# Designing a minibinder against a BLUF domain protein

The target was a BLUF domain-containing protein from Sphingobacteriaceae, possibly represented here by a single domain.

Target sequence: MKYIIYMSTASMYFQTGMLETMLIHFRKNNEANKITGMMLFGDGIFLQVLEGNDRDVDTLIKKIKKDNRHHSVIQLDCQTIEERIFPDWSMGFKVASAEDFTAIKGFADPASPNFLPAQKGEQHPALSILKRFAESTRMT

Its binding site combined strand residues, including Met7, Thr9, Ile45 and Ile74 through Leu76, with nearby loops and the helical residues Lys65, Arg132, Phe133 and Ser136.

The starting binder had 69 residues: MERREYVMELRDGSVRDVDLIRDPDGDITLTVSPSDRSGPRPTPLANDDIARFLKALYGPDAEIREVPR

Modelled complex:
């Protein structure tokens, strides 16, 4: 099992409905393939953490690289893991300070009090990257 | 295999080396590490997608310069 973290640049302006439809698709596919993770969006930049079986994660990354809704896909980290960061989330979602996305935020994060686990935030490389991005784009 | 290097100066004055590596499969990996570089910066500030990514991670005041090969 592994995680991968990547960033990419949005190719277009994302309206609330476009992001909502995209997240529904991601959650359904991720549940079917036992992939968990978190996606942050801010300042036209996507940051995603994906975790699951090596083959399933690699297959998903290939699909993501072909998606024309973003470009400049860059991997930040990839590590073998024994324990998931987001075991209960097929895809968490957070948008930095954009009022237009408040409906998606409530839909995308069902009942999670925080998008990052508090106990392991400063020690885990993936959580450190998510925290930096959230702080720099003025997420809570 | 293609490699690009950047140097990043953070708001607190600390310096990081940034390596961008493209493997034969086309996958691009970015690595940030502490820098022992000193002296003048060799190039103008970068304003590409890499610079935007680094500012998104390290703050808008980060100064990113590509190192000439």
């Amino acid at each position: 099992m592994k995680y991968i973290i990547y960033m990419s640049t949005a190719s277009m302006y994302f309206q609330t409905g476009m992001l909502e439809t995209m997240l529904i698709h991601f959650r359904k596919n991720n549940e079917a393939n036992k992939i968990t993770g978190m996606m942050l969006f801010g300042d036209g930049i996507f940051l995603q953490v994906l975790e699951g079986n090596d083959r399933d994660v690699d297959t998903l990354i290939k699909k993501i690289k072909k998606d024309n809704r973003h470009h400049s896909v860059i991997q930040l980290d990839c590590q073998t893991i024994e324990e998931r960061i987001f075991p209960d989330w097929s895809m968490g979602f957070k948008v930095a300070s954009a009022e237009d996305f408040t409906a998606i935020k409530g839909f995308a994060d069902p009942a999670s009090p925080n998008f990052l686990p508090a106990q392991k935030g400063e020690q885990h490389p993936a959580l450190s990257i998510l925290k930096r991005f959230a702080e720099s784009t003025r997420m809570t | 295999m293609e490699r690009r290097e950047y140097v990043m100066e953070l708001r607190d004055g600390s310096v990081r080396d940034v390596d961008l590596i493209r493997d034969p499969d086309g996958d691009i990996t970015l690595t940030v590490s502490p820098s022992d570089r000193s002296g003048p910066r060799p190039t103008p500030l970068a304003n590409d997608d890499i610079a935007r990514f680094l500012k998104a991670l390290y703050g808008p005041d980060a100064e990113i310069r590509e190192v000439p090969r």

The binder's third strand paired with the backbone of target Gln75, while its helix laid Phe53, Ala56 and Leu57 against a largely hydrophobic patch. All structures and binding outcomes here were predicted by modeling, not measured. Every swap was made in the binder, and each mutant was compared with the baseline, the best design up to that point.

## 1. Positions 27, 49, 52 and 53

In the model, changing aspartate 27 to arginine, aspartate 49 to alanine, arginine 52 to asparagine and phenylalanine 53 to tyrosine left the binder far worse at binding. Asp27 had formed a salt bridge with target Lys65, and Asp49 a hydrogen bond with target Ser72. The mutant could not be placed reliably. Charge repulsion and a lost hydrogen bond were plausible causes, but no single swap could be blamed.

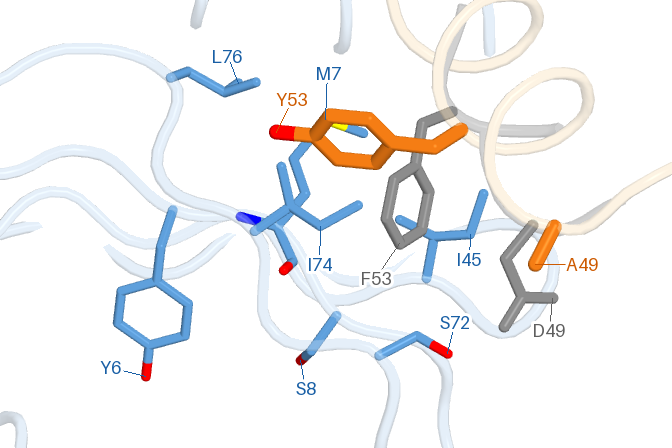
Phenylalanine 53 to tyrosine and aspartate 49 to alanine, overlaid on the earlier pose near target Met7, Ser72 and Ile74, with old side chains gray, new ones orange and target residues blue. Throughout, dashed lines are the polar contacts of just the one model drawn; the description keeps to bonds found in a majority of the models.

## 2. Positions 29, 53, 57 and 59

Swapping threonine 29 to lysine, phenylalanine 53 to leucine, leucine 57 to lysine and glycine 59 to arginine severely impaired predicted binding. Leu57 had rested against the target's Met7, Leu76 and Phe133. No dependable complex emerged, perhaps because a charge entered that greasy patch while the neighboring Phe53 lost its ring.

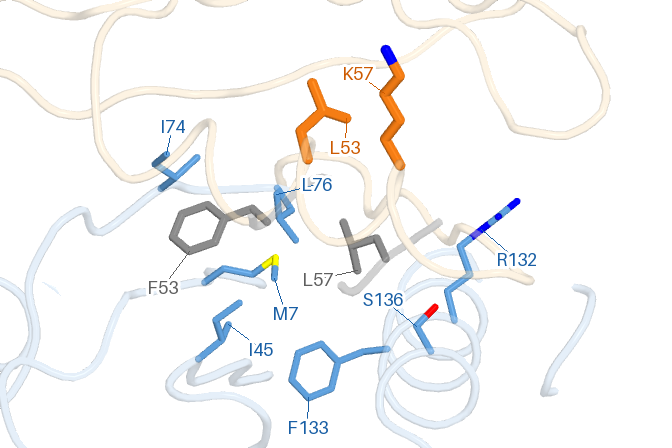
Leucine 57 to lysine and phenylalanine 53 to leucine, overlaid on the earlier pose near target Met7, Ile74 and Phe133.

## 3. Position 53

With phenylalanine 53 changed to tyrosine alone, the binder was expected to bind better. This helix residue kept its packing against the target's Met7, Ser8, Ile45 and Ile74. It also gained hydrogen bonds to target Thr9 and to the backbones of Thr9 and Ser72, suggesting that the added hydroxyl suited the polar rim of a hydrophobic pocket. The mutant became the baseline.

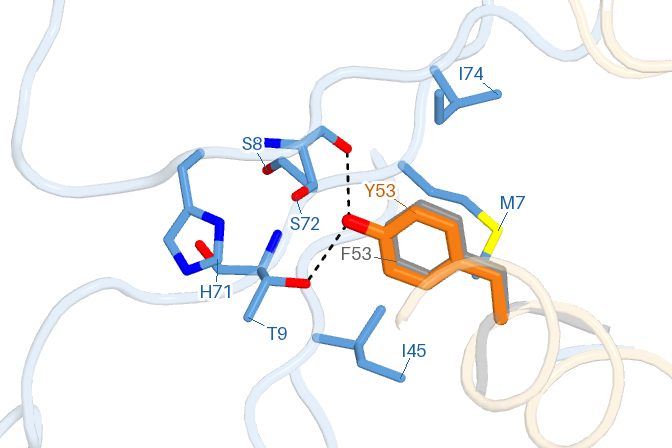
Phenylalanine 53 to tyrosine, with target Met7, Thr9, Ile45, Ser72 and Ile74.

## 4. Positions 19, 28, 43 and 55

Applied together, aspartate 19 to valine, isoleucine 28 to lysine, threonine 43 to glycine and lysine 55 to arginine were predicted to benefit binding. Like the isoleucine, Lys28 leaned on target Ile74 and paired through its backbone with Gln75. Positions 19 and 43 made no lasting contact, and 55 still only grazed target Ser136. The contacts did not explain the gain, but all four swaps were carried forward.

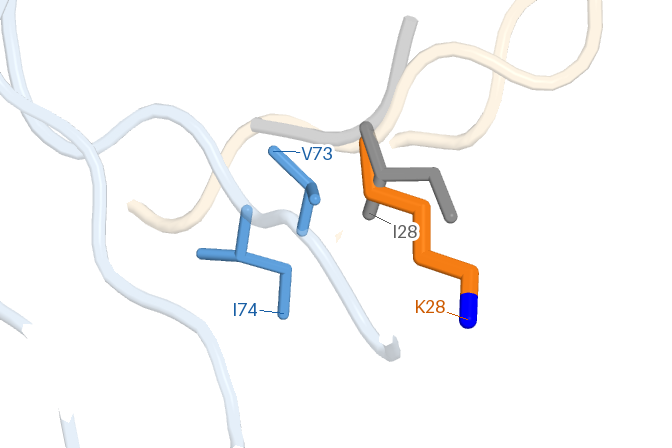
Isoleucine 28 to lysine, beside target Val73 and Ile74.

## 5. Positions 22 and 49

Modeled binding after changing arginine 22 to isoleucine and aspartate 49 to glutamate was better than the baseline's. Position 22 stayed clear of the target. In the helix, Glu49 kept the hydrogen bond to target Ser72 and added one to Thr9. Its extra methylene may have supplied useful reach, although neither swap was tested alone. Both were kept.

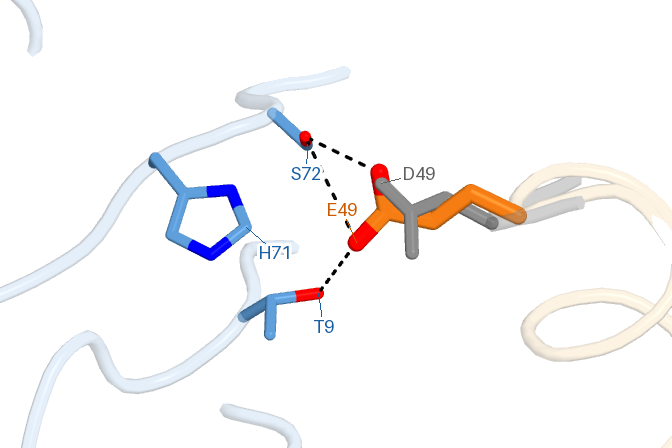
Aspartate 49 to glutamate, with target Thr9, His71 and Ser72.

## 6. Position 16

In the model, arginine 16 to phenylalanine left binding about the same. Neither side chain at this second-strand position engaged the target steadily, which probably explained the indifference. The baseline stayed.

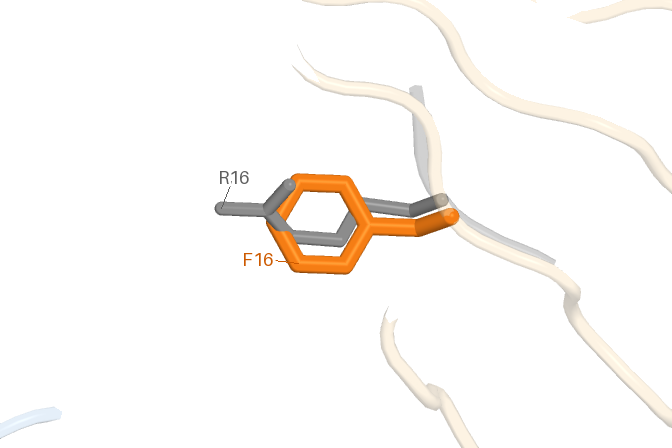
Arginine 16 to phenylalanine, with no target residue close enough to draw.

## 7. Positions 28 and 53

Swapped into the baseline, lysine 28 to arginine and tyrosine 53 to leucine impaired predicted binding. Arg28 preserved the lysine's contacts. Leu53 still touched the target's Met7, Ile45 and Ile74, but lost Ser8 and all the tyrosine's hydrogen bonds. Binder Arg52 also lost a bond to the target's Asp43 backbone. Position 53 was therefore the likelier cause, though it was not isolated.

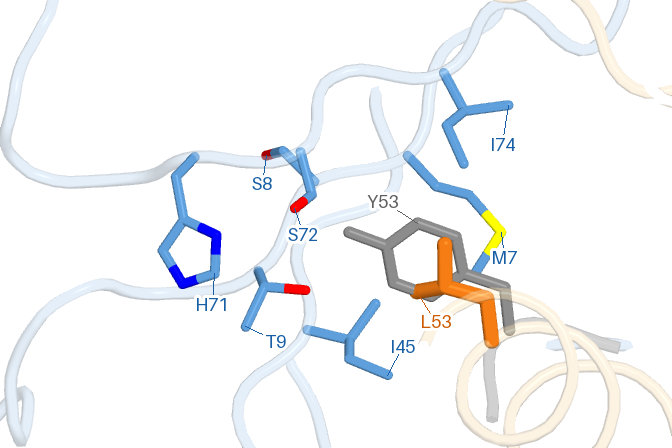
Tyrosine 53 to leucine, with target Met7, Ser8, Thr9, Ile45 and Ile74.

## 8. Position 30

With leucine 30 changed to phenylalanine, the binder was expected to bind worse. This third-strand residue retained its backbone pairing with target Gln75 and its packing on Leu76, and added Ile74. A few other contacts appeared, but binder Leu57 lost touch with target Leu76. The bulkier ring may have crowded the space shared by the binder's strand and helix, and the swap was dropped.

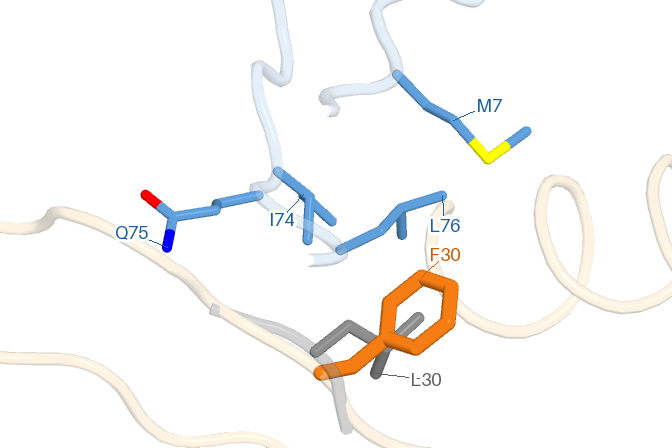
Leucine 30 to phenylalanine, with target Met7, Ile74, Gln75 and Leu76.

## 9. Positions 14 and 42

Serine 14 to threonine and proline 42 to aspartate were together predicted to be neutral for binding. Neither the strand position nor the loop position had a stable target contact before or after, and the baseline was retained.

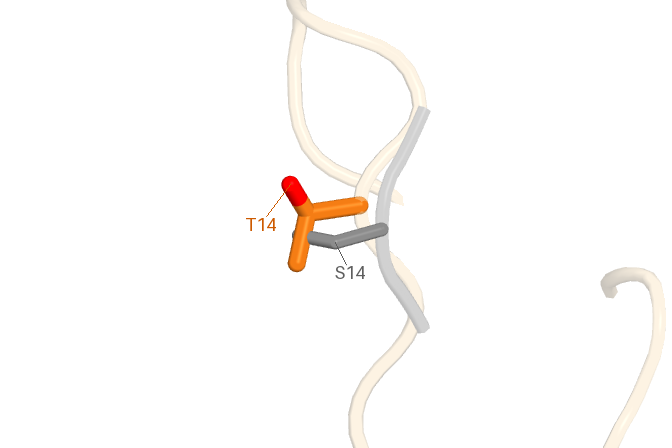
Serine 14 to threonine, with no target residue near enough to show.

## 10. Position 29

Computed binding after changing threonine 29 to serine was on par with the baseline's. Both residues merely brushed the target's Ile74 and Gln75, so the missing methyl group apparently mattered little. Threonine stayed.

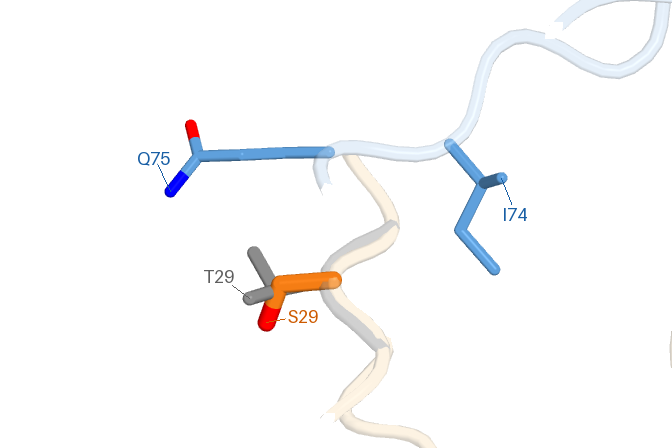
Threonine 29 to serine, beside target Ile74 and Gln75.

## 11. Position 53

In the model, tyrosine 53 to alanine left the binder worse at binding. Alanine reached only target Met7, giving up the other packing and the hydrogen bonds. Binder Glu49 and Arg52 both lost their bonds to target Thr9, and Arg52 lost its bond to the Asp43 backbone. The tyrosine thus seemed both to fill the pocket and to support its polar neighbors.

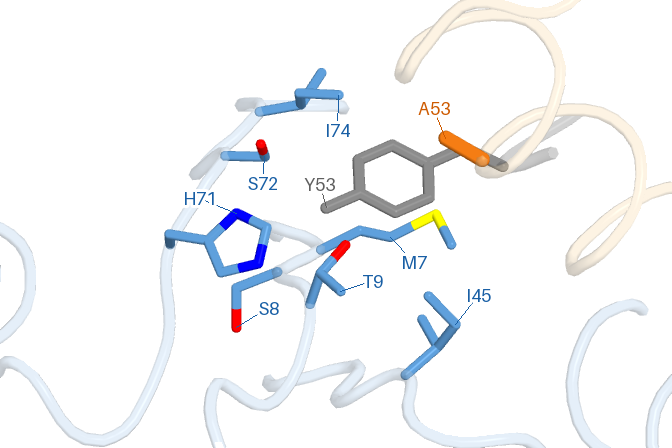
Tyrosine 53 to alanine, with target Met7, Thr9, Ile45, Ser72 and Ile74.

## 12. Positions 50, 53, 57 and 58

Swapping isoleucine 50 to phenylalanine, tyrosine 53 to phenylalanine, leucine 57 to glycine and tyrosine 58 to phenylalanine sharply impaired predicted binding. The model found no convincing arrangement for the complex. All four sat in the helix, where glycine tends to be destabilizing. Losing Leu57's hydrophobic packing along with Tyr53's hydroxyl probably contributed, but the effects could not be separated.

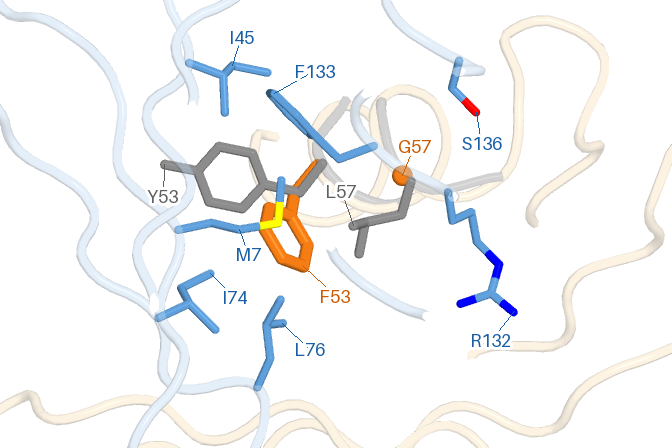
Tyrosine 53 to phenylalanine and leucine 57 to glycine, overlaid on the earlier pose near target Met7, Leu76 and Phe133.

## 13. Positions 27, 30, 49 and 53

With aspartate 27 changed to asparagine, leucine 30 to arginine, glutamate 49 to tyrosine and tyrosine 53 to phenylalanine, the binder was expected to bind far worse. Its placement became uncertain. The swaps removed the charge that had paired with target Lys65, put a charge where leucine had met target Leu76, and altered two partners of target Thr9. Any of these might have hurt.

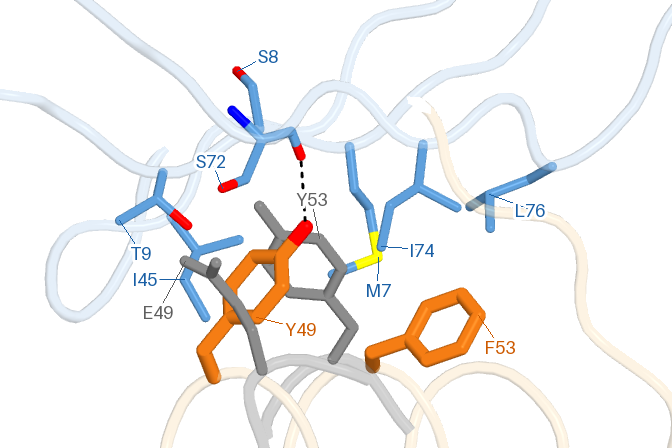
Tyrosine 53 to phenylalanine and glutamate 49 to tyrosine, with target Thr9, Ser72 and Ile74.

## 14. Position 36

Aspartate 36 to proline was predicted to benefit binding. This loop position had no persistent target contact with either residue, so the contacts offered no explanation. Proline restricts the backbone and may have steadied the loop. The mutant became the baseline.

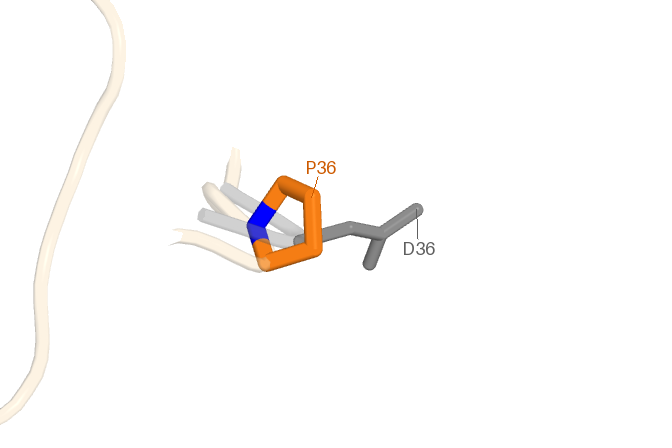
Aspartate 36 to proline, with no target residue within drawing range.

## 15. Positions 27 and 30

Modeled binding after changing aspartate 27 to glycine and leucine 30 to phenylalanine was far worse than the baseline's. Gly27 gave up the salt bridge to target Lys65. Phe30 kept the leucine's contacts, but binder Leu20 lost its packing on target Ile74. Both the missing charge and crowding by the ring were possible causes.

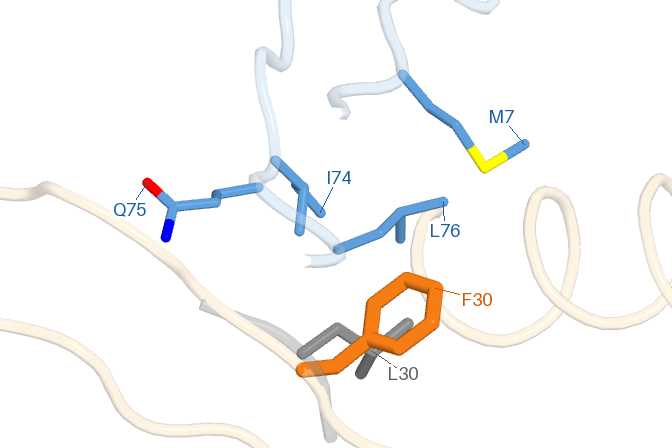
Leucine 30 to phenylalanine, shown with target Met7, Ile74, Gln75 and Leu76.

## 16. Positions 30, 52, 55 and 56

In the model, leucine 30 to histidine, arginine 52 to lysine, arginine 55 to glutamine and alanine 56 to serine left binding far worse. No trustworthy pose resulted. Arg52 had hydrogen-bonded to target Thr9 and the Asp43 backbone, and Ala56 had sat against target Phe133. Disturbing those bonds while making two hydrophobic positions polar was a plausible joint explanation.

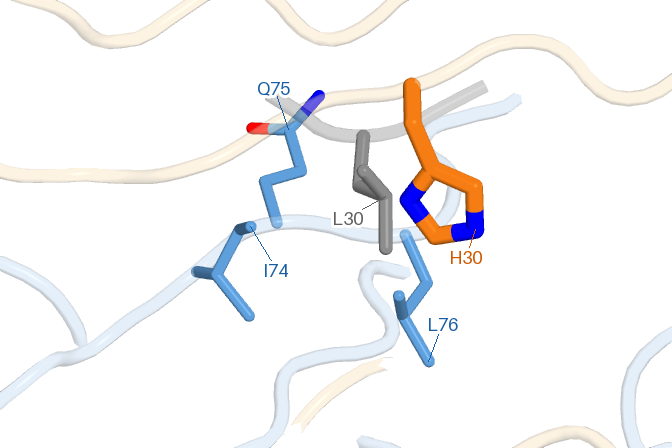
Leucine 30 to histidine, overlaid on the earlier pose beside target Ile74, Gln75 and Leu76.

## 17. Position 30

Swapped alone into the baseline that now carried Pro36, leucine 30 to phenylalanine greatly impaired predicted binding. Phe30 kept the leucine's contacts, but its neighbors shifted. Binder Ile50 gained target Ile74 and Leu57 gained Arg132, while Leu20 lost Ile74, Glu49 lost Thr9 and Leu57 lost Leu76. This again suggested crowding, and meant that the drop in mutant 15 could not be pinned on Gly27.

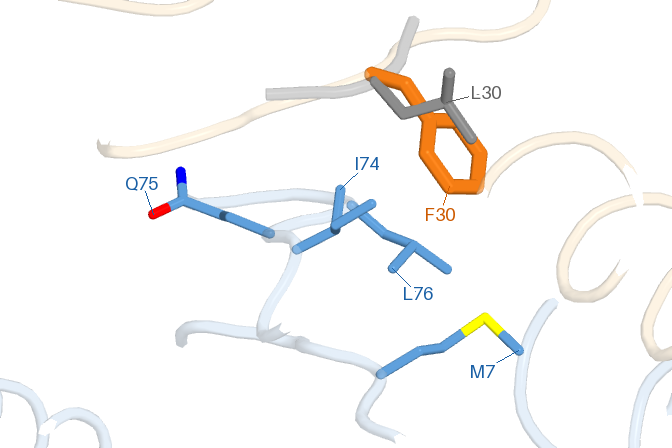
Leucine 30 to phenylalanine, next to target Met7, Ile74, Gln75 and Leu76.

## 18. Positions 49 and 58

With glutamate 49 changed to serine and tyrosine 58 to histidine, the binder was expected to bind far worse. The short Ser49 lost the hydrogen bond to target Thr9 and only skimmed Ser72. His58 still lay against target Arg132, as the tyrosine had. Lost reach at 49 was the more visible cause, but the smaller ring at 58 could also have mattered.

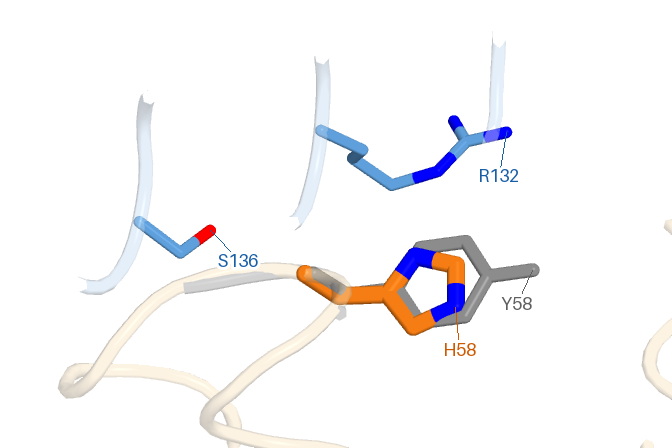
Tyrosine 58 to histidine, with target Arg132 and Ser136.

## What the predictions favored

The best design was mutant 14, with a confidently modeled interface and far better predicted binding than the start. It carried Val19, Ile22, Lys28, Pro36, Gly43, Glu49, Tyr53 and Arg55.

Final sequence: MERREYVMELRDGSVRDVVLIIDPDGDKTLTVSPSPRSGPRPGPLANDEIARYLRALYGPDAEIREVPR

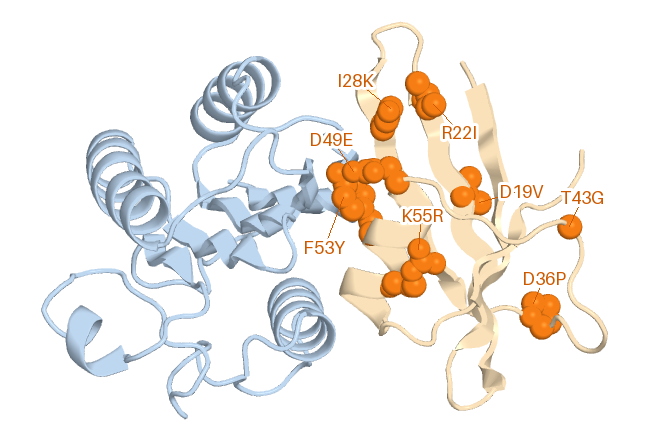
The final complex, with the target pale blue, the binder pale orange and side chains that differ from the start as orange spheres.

The clearest preferences were for tyrosine at binder position 53, packing into the target's Met7, Ile45 and Ile74 pocket while bonding to Thr9 and Ser72, and for leucine over phenylalanine at 30. Binder positions 28 and 30 anchored the strand through backbone bonds to target Gln75, with Leu20 also covering Ile74. Proline was favored at 36, away from the interface.

Other preferences rested on combined swaps and were less certain. In the binder, they pointed to an acid at 27 for target Lys65, long polar Glu49 and Arg52 around target Thr9, nonpolar Ala56 and Leu57 against target Phe133, and Tyr58 on target Arg132. The predictions argued against shrinking position 53 or removing its hydroxyl, adding bulk at 30, and putting charged or polar side chains into the hydrophobic contacts at 30, 56 and 57.